# Substitutions in a minibinder against a bacterial four helix bundle protein

The starting design is a 90-residue minibinder that lays two helices against its target, a bacterial four helix bundle protein.

Target sequence: MNKEELKARTKKYALRVIKLVEALPKTTTGRTIGNQLIRSGTSIGANYRAALRARSKLEFIAKLGIVVEEADESAFWLEIIITTSEGQSEKVF

Starting design: MEKEKEKEKEKEKIKELYNLIIELIEILKEFFEEFFKMASDDGNVKPFLKLYKLFLKRITFLSEDSKGSSTKEKIEKVLKALEEFIKEFN

Predicted structure:
Amino acid sequence: MNKEELKARTKKYALRVIKLVEALPKTTTGRTIGNQLIRSGTSIGANYRAALRARSKLEFIAKLGIVVEEADESAFWLEIIITTSEGQSEKVF
Amino acid sequence: MEKEKEKEKEKEKIKELYNLIIELIEILKEFFEEFFKMASDDGNVKPFLKLYKLFLKRITFLSEDSKGSSTKEKIEKVLKALEEFIKEFN
Repeated sequence: MNKEELKARTKKYALRVIKLVEALPKTTTGRTIGNQLIRSGTSIGANYRAALRARSKLEFIAKLGIVVEEADESAFWLEIIITTSEGQSEKVF
Repeated sequence: MEKEKEKEKEKEKIKELYNLIIELIEILKEFFEEFFKMASDDGNVKPFLKLYKLFLKRITFLSEDSKGSSTKEKIEKVLKALEEFIKEFN
């Protein structure tokens, strides 16, 4: 996959995250977790674009490390939403 | 009918949540491939291996909780491909 395709793919992920969060219950829990998921989910593409502007190999590697950390955090928040939704008869989350 | 429609919408949200995780795995596979191409010249992949192992632990947890065999199979296939790719760098 080339760099332009990966940029578009990470942007599409971010937009899908935003749409999902807009569908979450408008509760304190929903807003709090949703905000964290949006921040981490949009940071993946933002940091990848910063990595592509790197002026050195070392800077590029450091920025990719951040991308991986944000992706892991995004996965964690998705996990929390899934676990709460599947484990309950109520739509708490 | 209305109750079933709401239940179906909730299932679609859960399905999208799992699909987003699969998309993250695939995106990370592309990042690791790009990183290891560059790192093969310098030989130091240890910092990325630590981040890779952390991500694998989270994805494995989600795979174990998955109720859908198709979703679980997709996650496991991507994880195995990433593991095989990483083995080439020690």

The binder's first helix supplies a hydrophobic stripe including Leu20, Leu24, Ile27 and Phe31, flanked by glutamates that pair with target Arg9 and Arg16. Its second helix runs alongside target Leu64 through Glu79. All structures here are modeled, so every effect on binding is a prediction rather than a measurement. Each step alters the parent sequence, the best design so far.

## R58F/L62I

What does R58F/L62I do? It is expected to reduce affinity sharply. Binder Arg58 forms a salt bridge with target Asp72, which phenylalanine cannot do, while binder Leu62 meets target Glu79. Losing the charge may be responsible, but the variant has no reliable bound structure to examine.

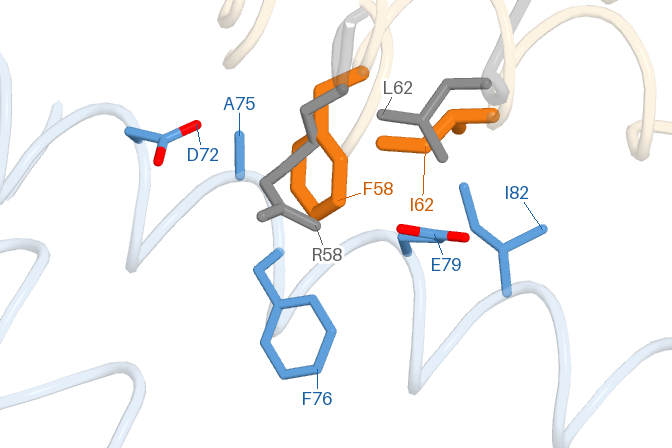
R58F/L62I near target Asp72, Phe76 and Glu79, with old side chains gray, new ones orange and target residues blue. In every panel, a dashed line is a polar contact in that particular model; a bond that most other predictions lack is treated as absent in the text.

## E10I/K13R/E16Q

Does E10I/K13R/E16Q change binding? Predicted affinity stays about the same. Binder Gln16 gives up the salt bridge to target Arg16, Arg13 trades target Ala23 for Phe93, and Ile10 reaches target Glu90. Gains and losses may cancel, and the parent sequence stays.

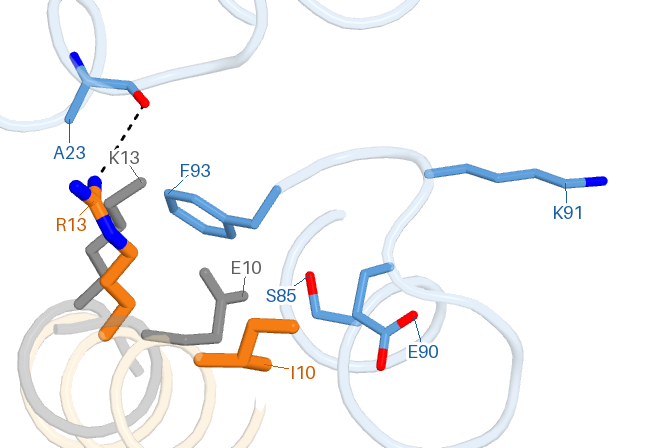
E10I/K13R near target Ala23, Glu90 and Phe93.

## L17A/L28A/F32Y/L62I

How does L17A/L28A/F32Y/L62I fare? It is predicted to strengthen binding and becomes the parent sequence. Binder Ala17 keeps only target Ile82, which Ile62 now also touches, while Ala28 and Tyr32 make no lasting target contact. Binder Glu10 gains a hydrogen bond to target Ser85. Smaller side chains may let the helix settle differently, though no substitution can be credited alone.

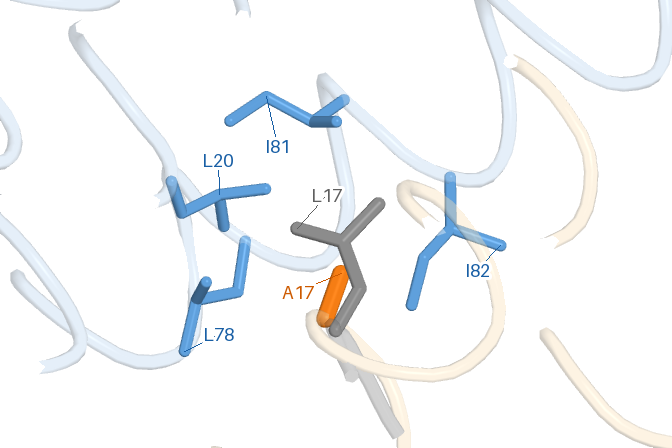
L17A beside target Leu20, Ile81 and Ile82.

## E16Q/I21L

What follows from E16Q/I21L? This variant is expected to be a weaker binder. Binder Leu21 adds contact with target Ala75, but Gln16 forfeits the salt bridge to target Arg16. Because E16Q also appears in a neutral step, the changed shape at position 21 may share the blame.

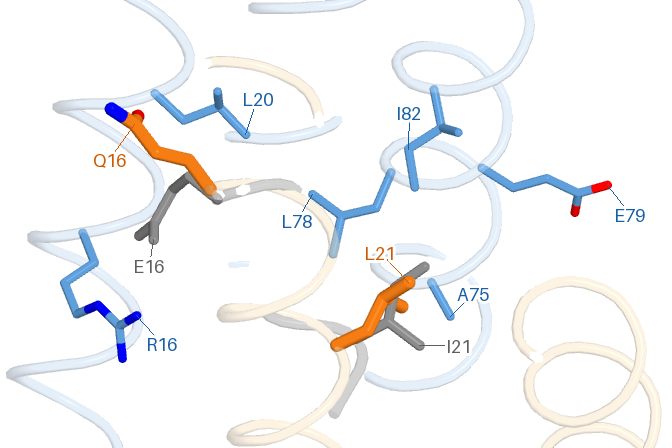
E16Q/I21L near target Arg16, Ala75 and Leu78.

## K13W/E30Y/D65H

Does K13W/E30Y/D65H help or hurt? It is expected to reduce affinity. Binder Trp13 spreads over a wider patch, including target Leu24, Ile81 and Phe93, but hydrogen bonds to target Ala23 and Ser85 disappear. Binder Tyr30 and His65 change little at the interface. The bulky ring may displace binder Glu10 from target Ser85.

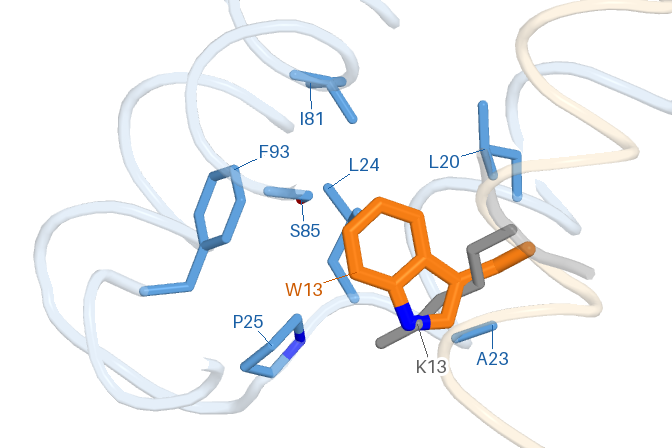
K13W among target Ala23, Leu24, Ser85 and Phe93.

## L24F/E34S/N44Q

What happens with L24F/E34S/N44Q? The step is predicted to weaken binding greatly. Binder Leu24 fits against target Tyr13, Ser74 and Ala75; phenylalanine swaps the latter two for target Ala71, suggesting a poorer fit. Binder Ser34 also lets go of target Lys3, while Gln44 adds target Leu58.

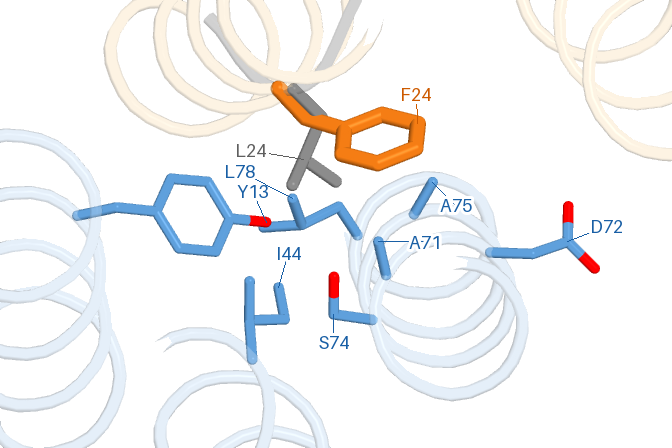
L24F among target Tyr13, Ala71, Ser74 and Ala75.

## E23D/M38K/A39V/P47K

How does E23D/M38K/A39V/P47K compare? It is expected to be a weaker binder. Binder Asp23 pairs with both target Arg9 and Arg16, and Val39 meets target Ile61, while Lys47 has no steady partner. However, binder Lys38 puts a positive charge near target Lys3, and that repulsion may outweigh the gains.

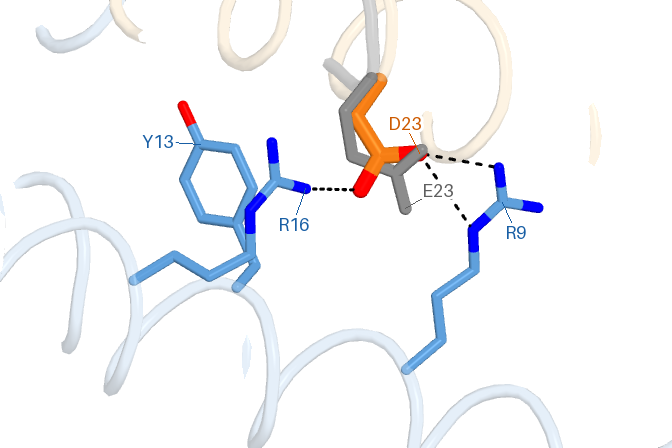
E23D beside target Arg9, Tyr13 and Arg16.

## I14Y/L24Q/L51D

What is the effect of I14Y/L24Q/L51D? Binding is predicted to weaken. Binder Tyr14 loses isoleucine's hold on target Ile82 and Glu86, and Asp51 abandons target Val68, Ala71 and Asp72. Binder Gln24 hydrogen bonds to the backbone of target Ala71, which probably does not repay the lost hydrophobic contact.

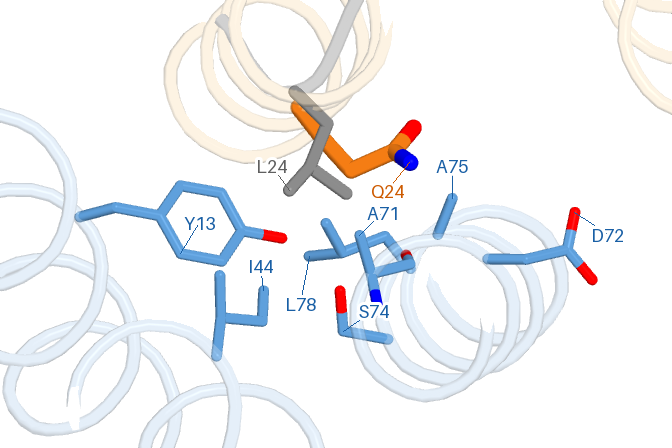
L24Q near target Tyr13, Ala71 and Ala75.

## F31V/E34M/F35I

Where does F31V/E34M/F35I lead? It is expected to enhance affinity and is carried forward. Binder Phe31 reaches toward target Leu6 and Tyr48, whereas Val31 sits on target Leu64, Val67 and Val68. Binder Met34 leaves target Lys3 to take over Tyr48, and Ile35 meets target Leu64 and Val68. The substitutions may cooperate, with flexible methionine filling space the ring vacates.

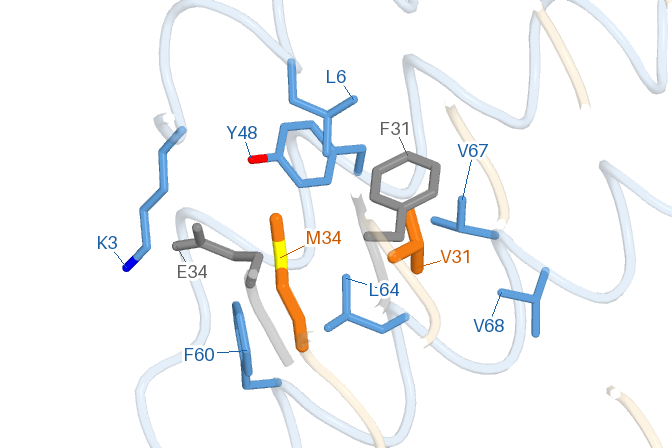
F31V/E34M near target Tyr48, Leu64, Val67 and Val68.

## Y18H/R58Y

What does Y18H/R58Y bring? A weaker binder is expected. Binder Tyr58 still lies against target Asp72, Ala75 and Phe76, but lacks arginine's salt bridges to target Asp72 and Glu79. Binder His18 drops the hydrogen bond to target Glu86. With these side chains still in contact, the missing polar interactions are a likely cause.

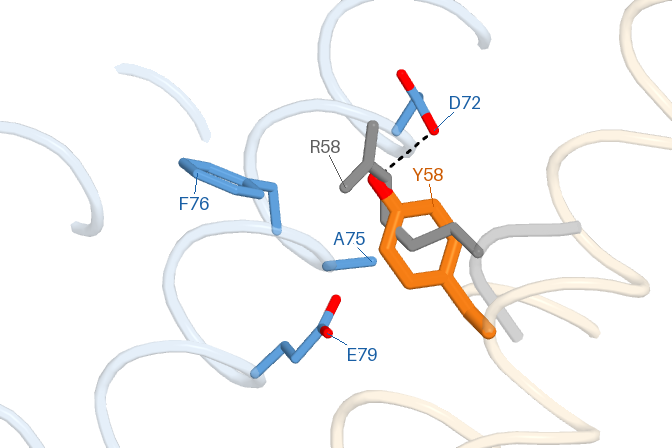
R58Y beside target Asp72, Phe76 and Glu79.

## I27V/V31Q/M34Y/F61A

How does I27V/V31Q/M34Y/F61A turn out? It is predicted to weaken binding. Binder Val27 no longer reaches target Arg9 or Tyr13, Gln31 retains only target Val67, Tyr34 moves to target Lys3 and Phe60, and Ala61 loses target Glu79. Thinner hydrophobic coverage plausibly explains the result.

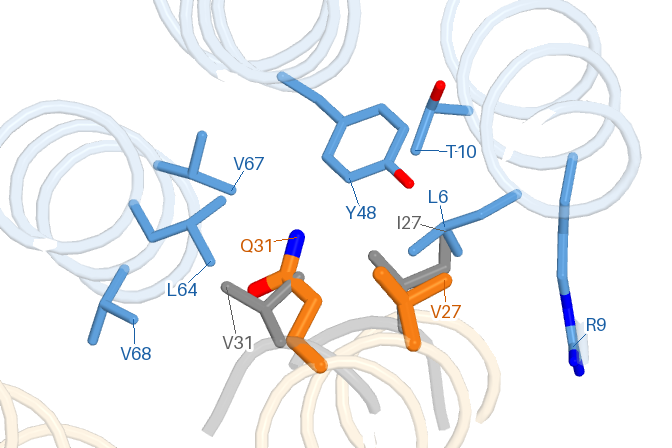
I27V/V31Q near target Leu6, Thr10, Leu64 and Val67.

## E10D/E26D/I27P/F55L

What comes of E10D/E26D/I27P/F55L? It is expected to reduce affinity severely, and no dependable binding arrangement emerges. In the parent sequence, Ile27 nestles against target Leu6, Arg9, Thr10 and Tyr13. Proline lacks the backbone hydrogen a helix needs and may distort this stretch. The shorter aspartates could also strain links to target Ser85 and Arg9.

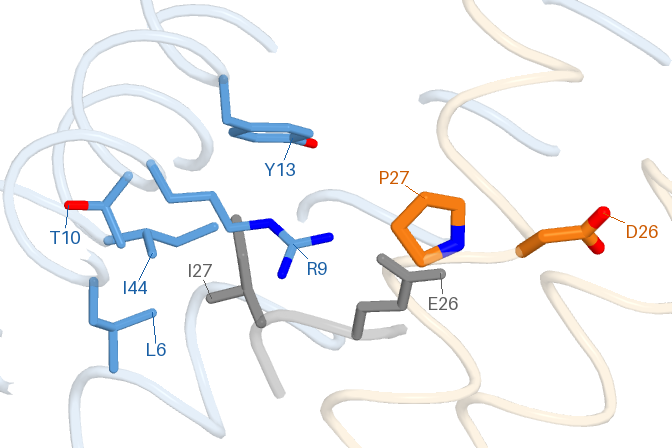
E26D/I27P laid onto the parent's pose, near target Leu6, Arg9 and Tyr13.

## L20D/R58V/F61Y

Which way does L20D/R58V/F61Y move binding? The variant is expected to be a much weaker binder. It cannot be placed reliably, so only the old contacts offer clues. Binder Leu20 is surrounded by target Tyr13, Arg16, Val17, Leu20 and Leu78, a largely nonpolar site where burying aspartate should be costly. Binder Val58 also cannot form arginine's salt bridges.

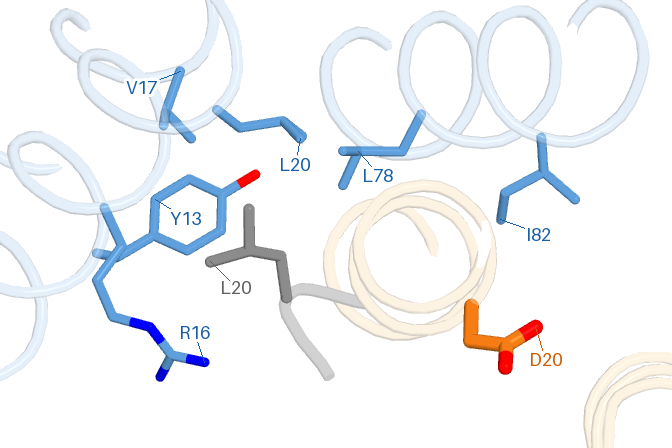
L20D laid onto the parent's pose, among target Tyr13, Val17 and Leu78.

## L24I/F55N

Does L24I/F55N matter? It is predicted to weaken binding substantially. Binder Ile24 keeps target Tyr13 and Ala71 but exchanges Ser74 and Ala75 for Ile44. Binder Asn55 still touches target Asp72, with far less nonpolar surface. Isoleucine's different branching, the missing ring, or both may be responsible.

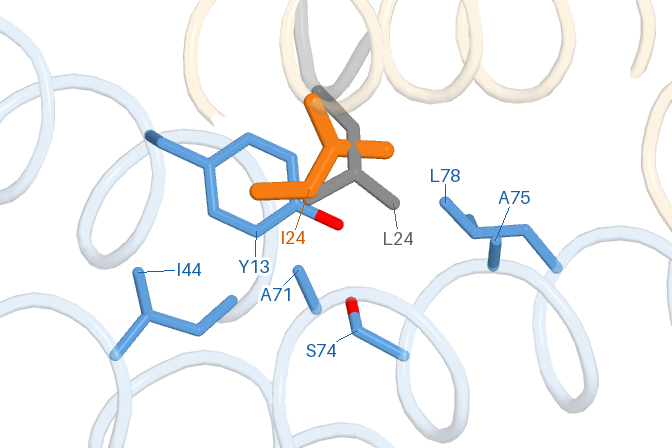
L24I among target Tyr13, Ile44, Ser74 and Ala75.

## K13I/N19S

What results from K13I/N19S? It is expected to be a stronger binder and replaces the parent sequence. Binder Ile13 keeps target Leu20 and Ala23 and adds target Leu24, a nonpolar patch that seems to suit a compact hydrophobic side chain. Binder Ser19 hydrogen bonds to target Arg16, which asparagine only grazes. Either change could drive the gain.

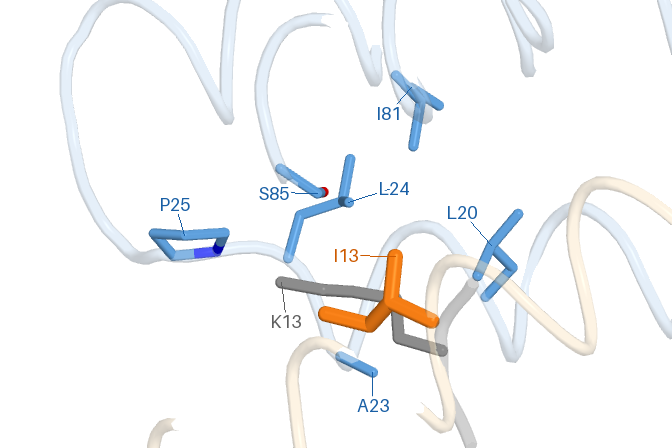
K13I beside target Leu20, Ala23 and Leu24.

## I21L/L51K/R58Y/K67P

How does I21L/L51K/R58Y/K67P perform? It is expected to reduce affinity markedly. Binder Lys51 gains a salt bridge to target Glu69, Leu21 adds target Ala75, and Tyr58 hydrogen bonds to target Glu79. Yet position 58 loses target Asp72 and Phe76, and Pro67 may constrain a binder loop. The contacts alone do not explain so large a drop.

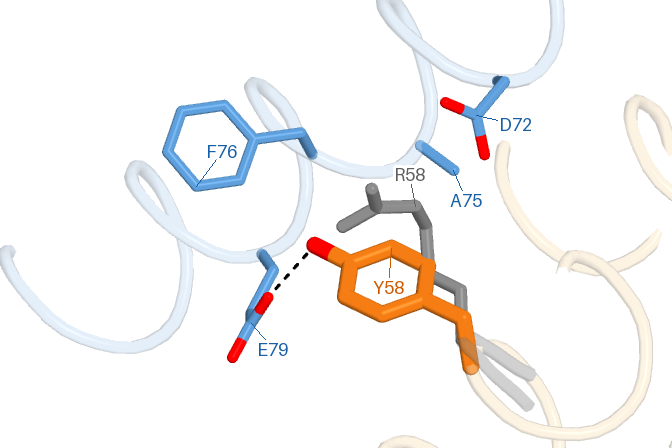
R58Y near target Asp72, Ala75, Phe76 and Glu79.

## The resulting design and its interface

The best design combines L17A/L28A/F32Y/L62I, F31V/E34M/F35I and K13I/N19S. It is expected to be a much stronger binder than the starting design, and its interface is modeled with confidence.

Final sequence: MEKEKEKEKEKEIIKEAYSLIIELIEIAKEVYEMIFKMASDDGNVKPFLKLYKLFLKRITFISEDSKGSSTKEKIEKVLKALEEFIKEFN

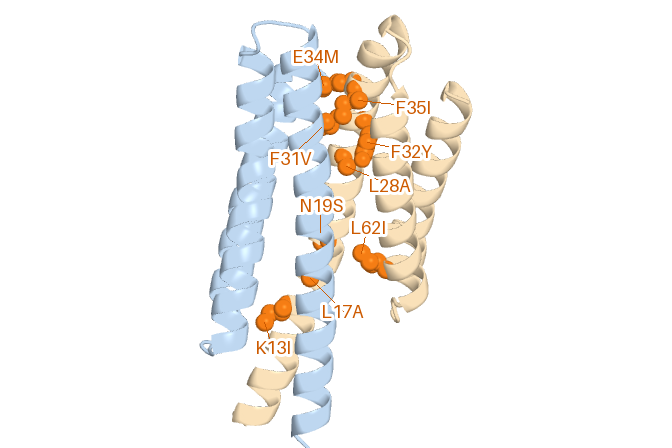
The final complex, with the target pale blue, the binder pale orange and side chains that differ from the start as orange spheres.

Every step changes several residues, so preferences at single positions are inferences. The predictions favor a hydrophobic stripe built on binder Leu20, Leu24 and Ile27 around target Tyr13, with Ile21 against target Leu78. At one end they favor compact Ile13 and small Ala17. At the other, they favor Val31, Met34 and Ile35 covering target Tyr48, Leu64 and Val68.

Along the edges, they favor complementary polar groups: binder Glu23 and Glu26 for target Arg9, binder Glu16 and Ser19 for target Arg16, and binder Arg58 for target Asp72.

They disfavor replacing binder Arg58 with an uncharged residue, or binder Leu24 with phenylalanine, glutamine or even isoleucine. They also argue against a buried charge at binder position 20, proline at 27, tryptophan at 13 and a positive charge near target Lys3.